# Mutating a nanobody against a Nitrosomonadales transporter

The target is a transporter from Nitrosomonadales, or possibly one domain of it. The site spans two largely helical stretches, Val37 to His45 and Phe55 to Lys65, mixing hydrophobic and basic side chains.

Target sequence: MGDIKKTASLPSLEGITLEVIVTRLSESMGWEAMAAVVPVRCFTHDPSIKSSLKFLRRTPWARKKVEQLYLQQAQGSVESDFSYRDRH

Starting nanobody: QVQLVESGGGLVQAGGSLTLSCVASGRTSSLKIMGWFRQAPGKEREFVAAIRWSKGIPNYADSVKGRFTISRDDAKNTVYLQMNSLKPEETAVYYCAANTTEHEYSDEDVFAYWGQGTQVTVSS

Here is the predicted structure of the unmutated complex.
Amino acid sequence: MGDIKKTASLPSLEGITLEVIVTRLSESMGWEAMAAVVPVRCFTHDPSIKSSLKFLRRTPWARKKVEQLYLQQAQGSVESDFSYRDRH
Amino acid sequence: QVQLVESGGGLVQAGGSLTLSCVASGRTSSLKIMGWFRQAPGKEREFVAAIRWSKGIPNYADSVKGRFTISRDDAKNTVYLQMNSLKPEETAVYYCAANTTEHEYSDEDVFAYWGQGTQVTVSS
């Protein structure tokens, strides 16, 4: 069963699996930083993609927080130019 | 980062009593829940008791209800587990756990912070 189930607040995640999200987050910010934002056991103790997916797929509130973190990271890396240096 | 240190484990006769303590240190101001899990040899870790910080509401596994009491000392960031009428099958390593959310209290995977464990041995 395809799980293309999402709210309007997360349309940029169309076609992106939870596995891809966790993989990209763990590579970009690391497990320690992920645990600081979403404090759960699978990020603090023997973290892995497999254990994270097992937990997140059954835990909607945690999955939502991880998806929101991913969107924030993606928005941060594609940020609009914030150019205070143009004043000088 | 929160660090948890358990104490009070040991050897006790069946029918006896024991009190475990867990002291939290580090960034403790955001803690919302603390509790106890246990793991007997060859078995999965199982929920024992938890207490929510906001209202002091305790929750217990059915197997310990009426015999175990969880309490807290907010000033010391310490949680206690009073264990009465202990049974040999309660021999296990007891782990303190804590988290900054209180979404769930009986799912070990929700808890981000864990102690090293303290051994409780109940002899017949």
């Amino acid at each position: 069963m395809g799980d293309i189930k999402k709210t309007a607040s997360l349309p940029s995640l169309e076609g992106i699996t939870l596995e891809v999200i966790v993989t990209r987050l763990s590579e970009s910010m690391g497990w320690e930083a992920m645990a600081a934002v979403v404090p759960v056991r699978c990020f603090t103790h023997d973290p892995s993609i497999k254990s994270s997916l097992k937990f997140l797929r059954r835990t909607p509130w945690a999955r939502k927080k991880v998806e929101q973190l991913y969107l924030q990271q993606a928005q941060g890396s594609v940020e609009s130019d914030f150019s205070y240096r143009d004043r000088h | 980062q929160v660090q948890l240190v358990e104490s009070g484990g040991g050897l006790v006769q069946a029918g006896g009593s024991l009190t475990l303590s867990c002291v939290a240190s580090g960034r403790t101001s955001s803690l919302k829940i603390m509790g106890w899990f246990r793991q007997a040899p060859g078995k999965e870790r199982e929920f024992v008791a938890a207490i929510r910080w906001s209202k002091g509401i305790p929750n217990y596994a059915d197997s310990v209800k009426g015999r175990f009491t969880i309490s807290r000392d907010d000033a010391k960031n310490t949680v206690y587990l009073q264990m009465n009428s202990l049974k040999p099958e309660e021999t296990a390593v007891y782990y303190c756990a804590a988290n900054t959310t209180e979404h769930e209290y009986s799912d070990e995977d929700v808890f981000a912070y864990w102690g090293q464990g303290t051994q409780v041995t109940v002899s017949s």

Numbering is sequential along each chain, not by an antibody scheme. All structures and binding changes here are computed, not measured. Each variant is built on and compared with the reference, the best design so far.

Initially, the nanobody binds mostly through CDR3, whose Asp107, Glu108 and Asp109 form salt bridges with the target's two arginines, Arg41 and Arg58.

## L31I + F111Y

Predicted binding is improved, and this variant becomes the reference. Position 31 in CDR1 makes no lasting contact with either side chain, while CDR3 position 111 only grazes target Val40 and Arg41 before and after. The nanobody's Thr101 gains packing against target Trp61, but its Asn99 loses a hydrogen bond to the Pro39 backbone and Glu108 its salt bridge. These contacts don't clearly explain the gain.

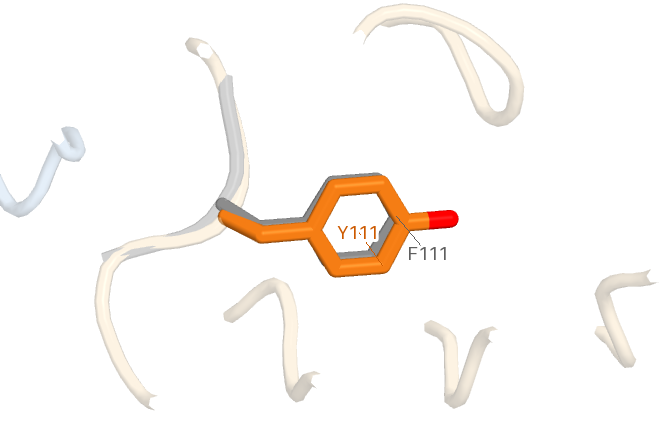
F111Y has no target residue near enough to draw; close-ups show old side chains in gray, new ones in orange and target residues in blue. These views use one predicted model apiece and draw its polar contacts as dashes; a bond that most other predictions lack is treated as absent in the text.

## E108W + D109E

Predicted affinity decreases sharply, and no reliable pose emerges. In the reference, Glu108 only brushes target Arg41, but Asp109 pairs with its backbone, bridges to both arginines and rests on Phe55. A longer glutamate may misplace that charge, though the bulky tryptophan could also be responsible.

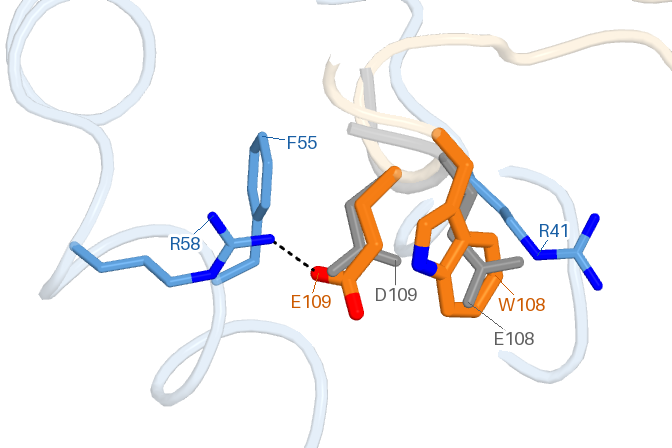
E108W + D109E, with target Arg41, Phe55 and Arg58.

## T100I + T101A + H103V

This variant is predicted to bind worse, and its placement is uncertain. The reference's Thr100 skims target Pro39, while Thr101 and His103 lie against Trp61. Shrinking both of the latter plausibly leaves the indole less covered.

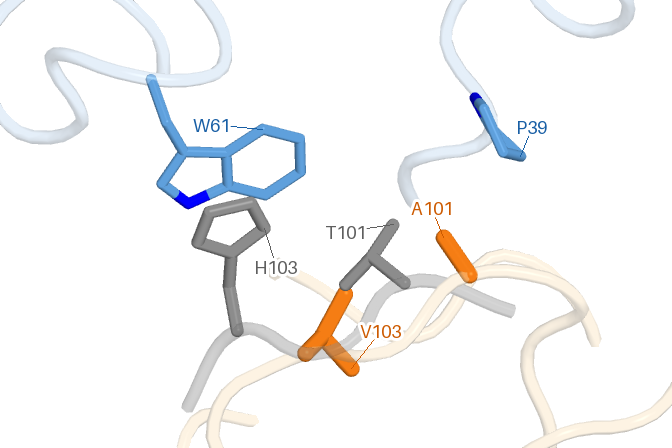
T101A and H103V, with target Pro39 and Trp61.

## H103Y

The predicted effect is negative. Tyrosine keeps the histidine's contact with target Trp61 and also reaches Lys65, so the contacts offer no explanation. Touching more of the target doesn't guarantee a better fit.

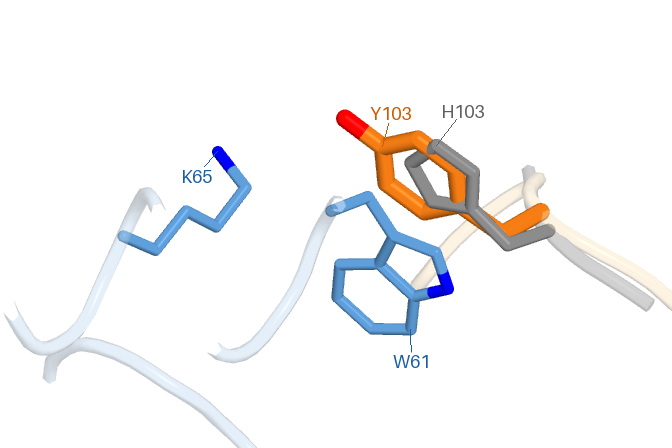
H103Y, with target Trp61 and Lys65.

## T101Y

Predicted affinity increases substantially, making this the new reference. Threonine touches only target Trp61, whereas tyrosine spans Pro39, Trp61 and Lys65, and the nanobody's Glu104 now also settles against Trp61. An aromatic ring probably suits this spot because it offers a broad face to proline, tryptophan and the hydrocarbon stem of lysine.

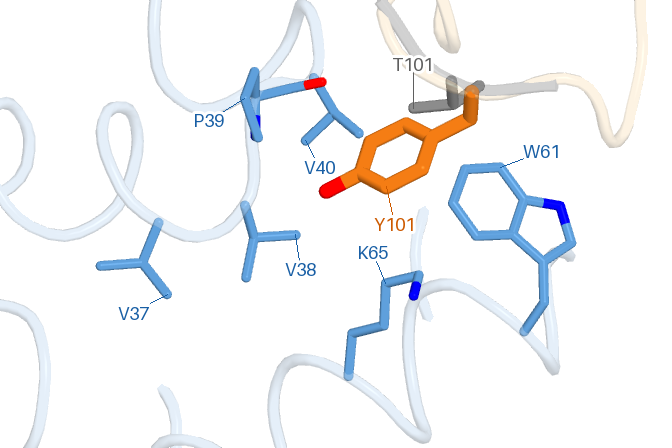
T101Y, with target Val37 to Val40, Trp61 and Lys65.

## H103Y + A112P

The pair is predicted to destabilize the complex strongly. Tyr103 again adds target Lys65 to its Trp61 contact. Proline preserves Ala112's packing on target Pro39 and Val40 and its backbone hydrogen bond to Thr44. Proline might strain the end of CDR3, but the contacts show no damage, and H103Y was already unfavorable on the earlier reference.

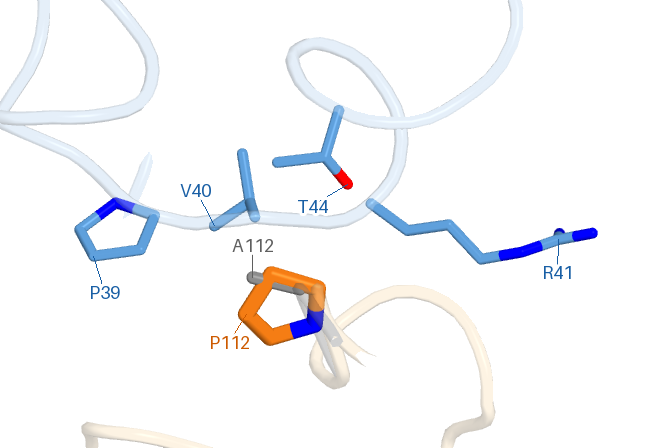
A112P, with target Pro39, Val40, Arg41 and Thr44.

## A112E

Predicted binding is greatly reduced. The nanobody docks differently, with Glu112 against target Trp61, away from the alanine's partners Pro39, Val40 and Thr44. A long, charged side chain probably cannot be accommodated on the nonpolar patch that takes alanine's methyl group.

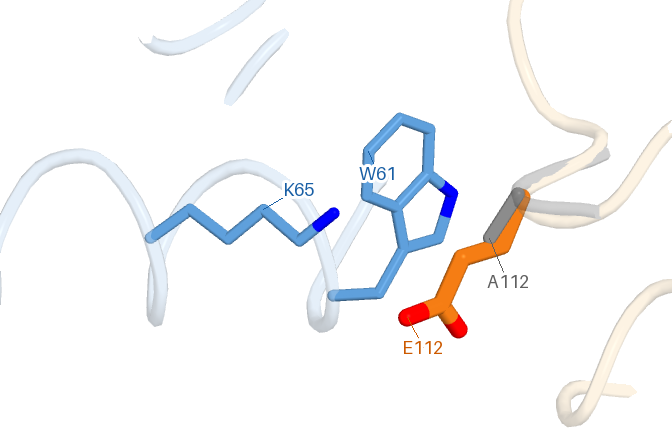
A112E, with target Trp61 and Lys65 and the old binder laid onto the new pose.

## Y101P + E104L + A112P

Predicted affinity falls steeply, with no trustworthy binding geometry. The mutations remove Tyr101's broad packing and the Glu104 carboxylate beside target Trp61, and put two prolines into CDR3, one at Ala112's seat on Pro39 and Val40. Any of these could matter.

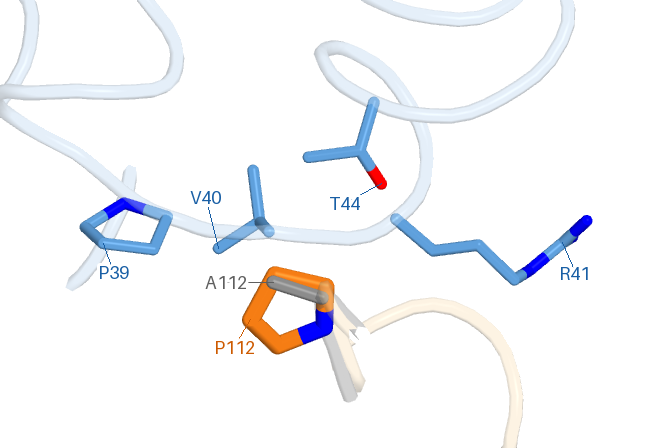
A112P, with target Pro39, Val40, Arg41 and Thr44 and the variant laid onto the earlier pose.

## Y101R

The nanobody is predicted to bind much worse. Arginine still touches target Trp61, but gives up the tyrosine's packing against Pro39 and Lys65 and brings a positive charge near that lysine. The nanobody's His103 also leaves Trp61. Repulsion and lost packing likely both contribute.

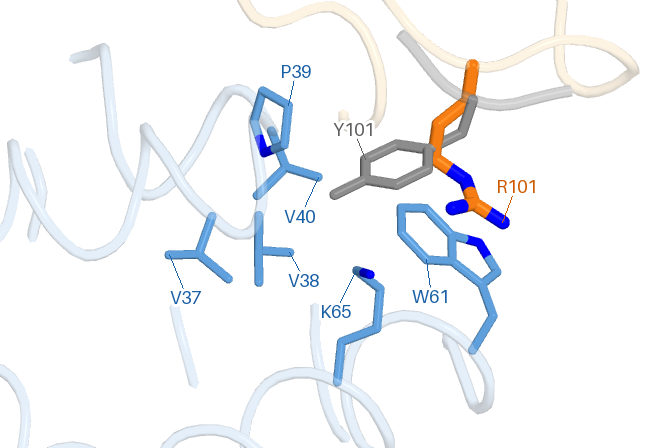
Y101R, with target Val37 to Val40, Trp61 and Lys65.

## E104L

The predicted effect is strongly negative, and the pose is unresolved. In the reference, Glu104 both lies against target Trp61 and hydrogen bonds to it. Leucine's side chain could pack but cannot accept a hydrogen bond, suggesting that polarity matters here. This mutation alone could account for the loss in the triple mutant containing it.

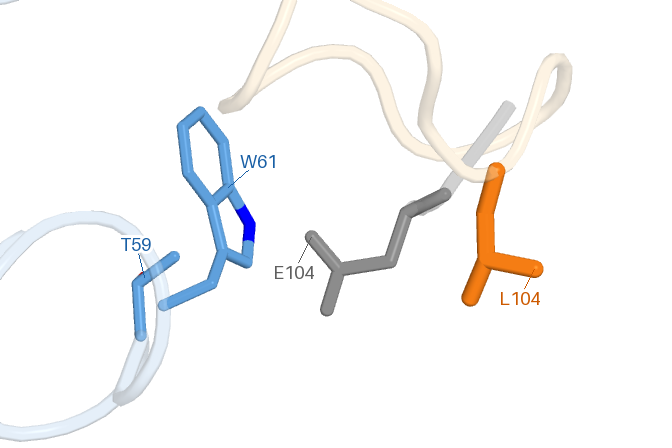
E104L, with target Thr59 and Trp61.

## Y101R + D107L

Predicted binding is again much reduced, this time without a dependable pose. Besides replacing the tyrosine ring, the variant removes the charge Asp107 needs for its salt bridge to target Arg58. Since Y101R is so costly alone, the share due to D107L is unclear.

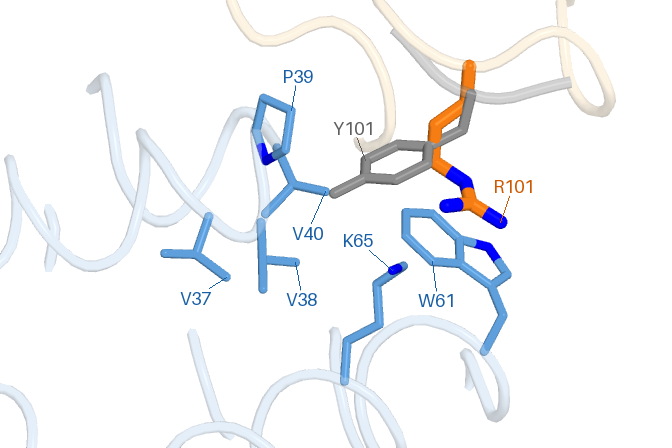
Y101R, with target Val37 to Val40, Trp61 and Lys65.

## V110I

This small change is predicted to destabilize the complex considerably. Isoleucine contacts target Phe55 and Trp61 just as valine does, but the nanobody's Glu104 loses both its hydrogen bond and its packing with Trp61. Space may be tight enough that one extra carbon displaces the neighboring part of the loop.

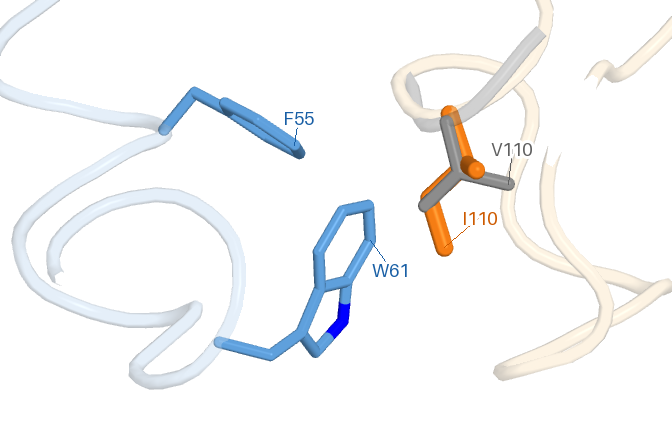
V110I, with target Phe55 and Trp61.

## I31L + Y101L + H103F

Predicted affinity decreases markedly. Position 31 still has no stable contact. Leu101 keeps target Pro39 and Trp61 but not Lys65, which Phe103 picks up alongside Trp61. The nanobody's Asn99 regains its hydrogen bond, while Glu104 stops packing on Trp61. Leucine may be a poor substitute for a flat ring, though its effect isn't isolated.

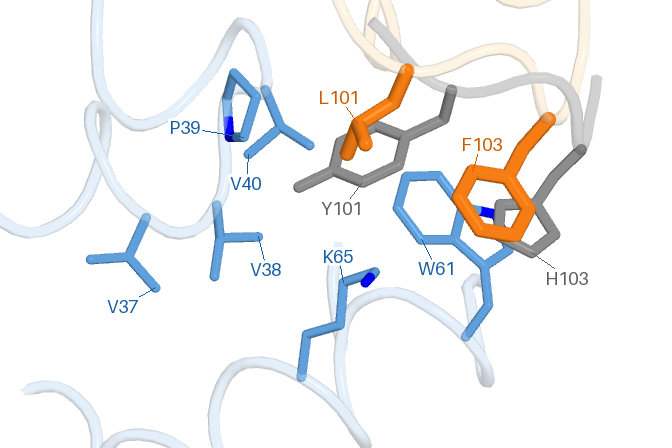
Y101L and H103F, with target Val37 to Val40, Trp61 and Lys65.

## T100V + H103Y + V110A

Predicted binding is improved, and all three mutations enter the reference. Val100 packs against target Pro39 as threonine did, with a methyl replacing the hydroxyl. Tyr103 adds Lys65 to its Trp61 contact, and Ala110 keeps Trp61 but loses Phe55.

Both earlier variants with H103Y were predicted to bind worse, so context may matter. Perhaps the smaller residue at 110 makes room around Trp61, or the other mutations simply outweigh a cost of tyrosine. No single mutation can take the credit.

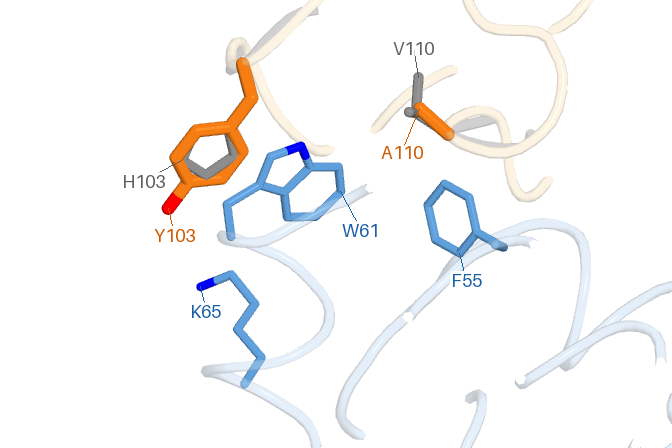
V110A and H103Y, with target Phe55, Trp61 and Lys65.

## Y101S + Y103T + E104D

This variant is predicted to bind far worse. Ser101 touches and hydrogen bonds to target Trp61 but loses Pro39 and Lys65. Thr103 hardly reaches Trp61, and Asp104 keeps the hydrogen bond without the packing. The nanobody's Ala110 shifts from Trp61 to Phe55, Ala112 loses its bond to Thr44, and framework Trp114 leaves His45. Small polar groups apparently cannot replace the lost surface.

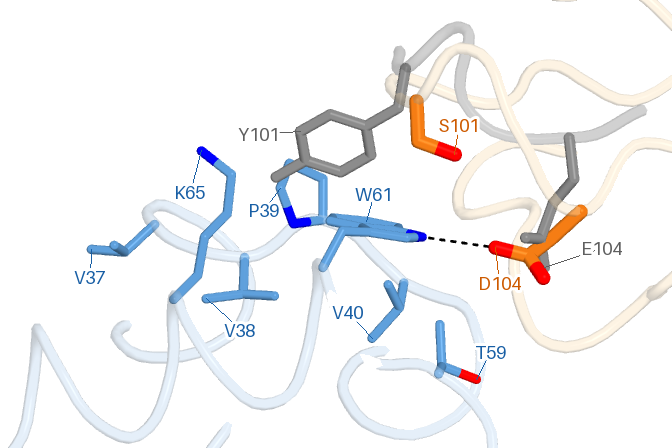
Y101S and E104D, with target Val37 to Val40, Thr59, Trp61 and Lys65.

## Y103N + E108N

The predicted effect is large and negative. Asn103 retains target Trp61 but not Lys65, and position 108 remains at the fringe of Arg41. The nanobody's Tyr101 gains contact with Val40, while Glu104 loses its hydrogen bond to Trp61. Removing the ring may loosen this cluster, though losing a negative charge near a basic site could also hurt.

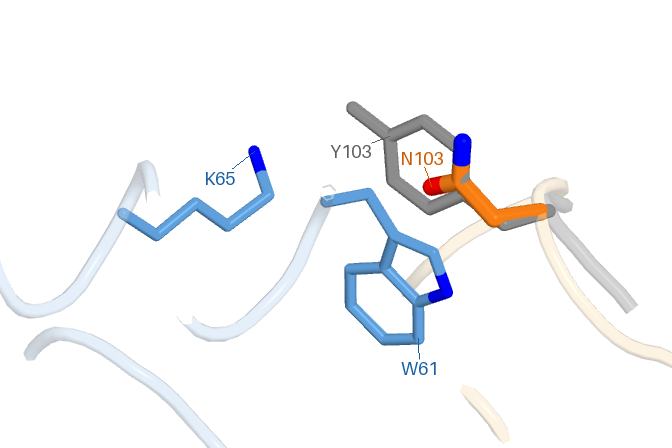
Y103N, with target Trp61 and Lys65.

## The final design

The best design carries L31I + T100V + T101Y + H103Y + V110A + F111Y. It is predicted to bind much better than the starting nanobody, with a confidently modelled interface.

Final sequence: QVQLVESGGGLVQAGGSLTLSCVASGRTSSIKIMGWFRQAPGKEREFVAAIRWSKGIPNYADSVKGRFTISRDDAKNTVYLQMNSLKPEETAVYYCAANVYEYEYSDEDAYAYWGQGTQVTVSS

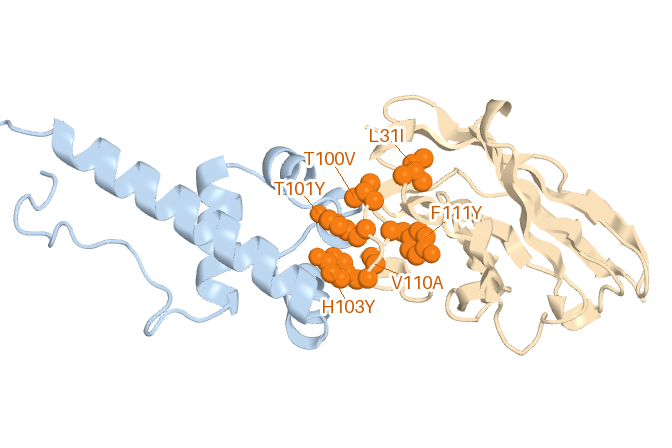
The final complex, with the target pale blue, the nanobody pale orange and side chains that differ from the start as orange spheres.

## What this target wants

The predictions favor a CDR3 that surrounds target Trp61. The clearest gain comes from tyrosine at nanobody position 101, which also covers Pro39 and Lys65. Glutamate at 104 supplies a hydrogen bond as well as packing. Tyrosine at 103 is favored only in combination, alongside Val100 and Ala110.

The favored designs also keep Asp107 and Asp109 facing the target's arginines, although neither was mutated alone. Ala112 sits against target Pro39 and Val40 and bonds to Thr44, while the nanobody's Trp114 rests on Arg41 and His45.

The predictions argue against positive charge at 101, leucine at 104, anything larger than valine at 110, and glutamate or possibly proline at 112. Overall, they favor aromatic and acidic side chains toward this site, with small residues where space appears tight.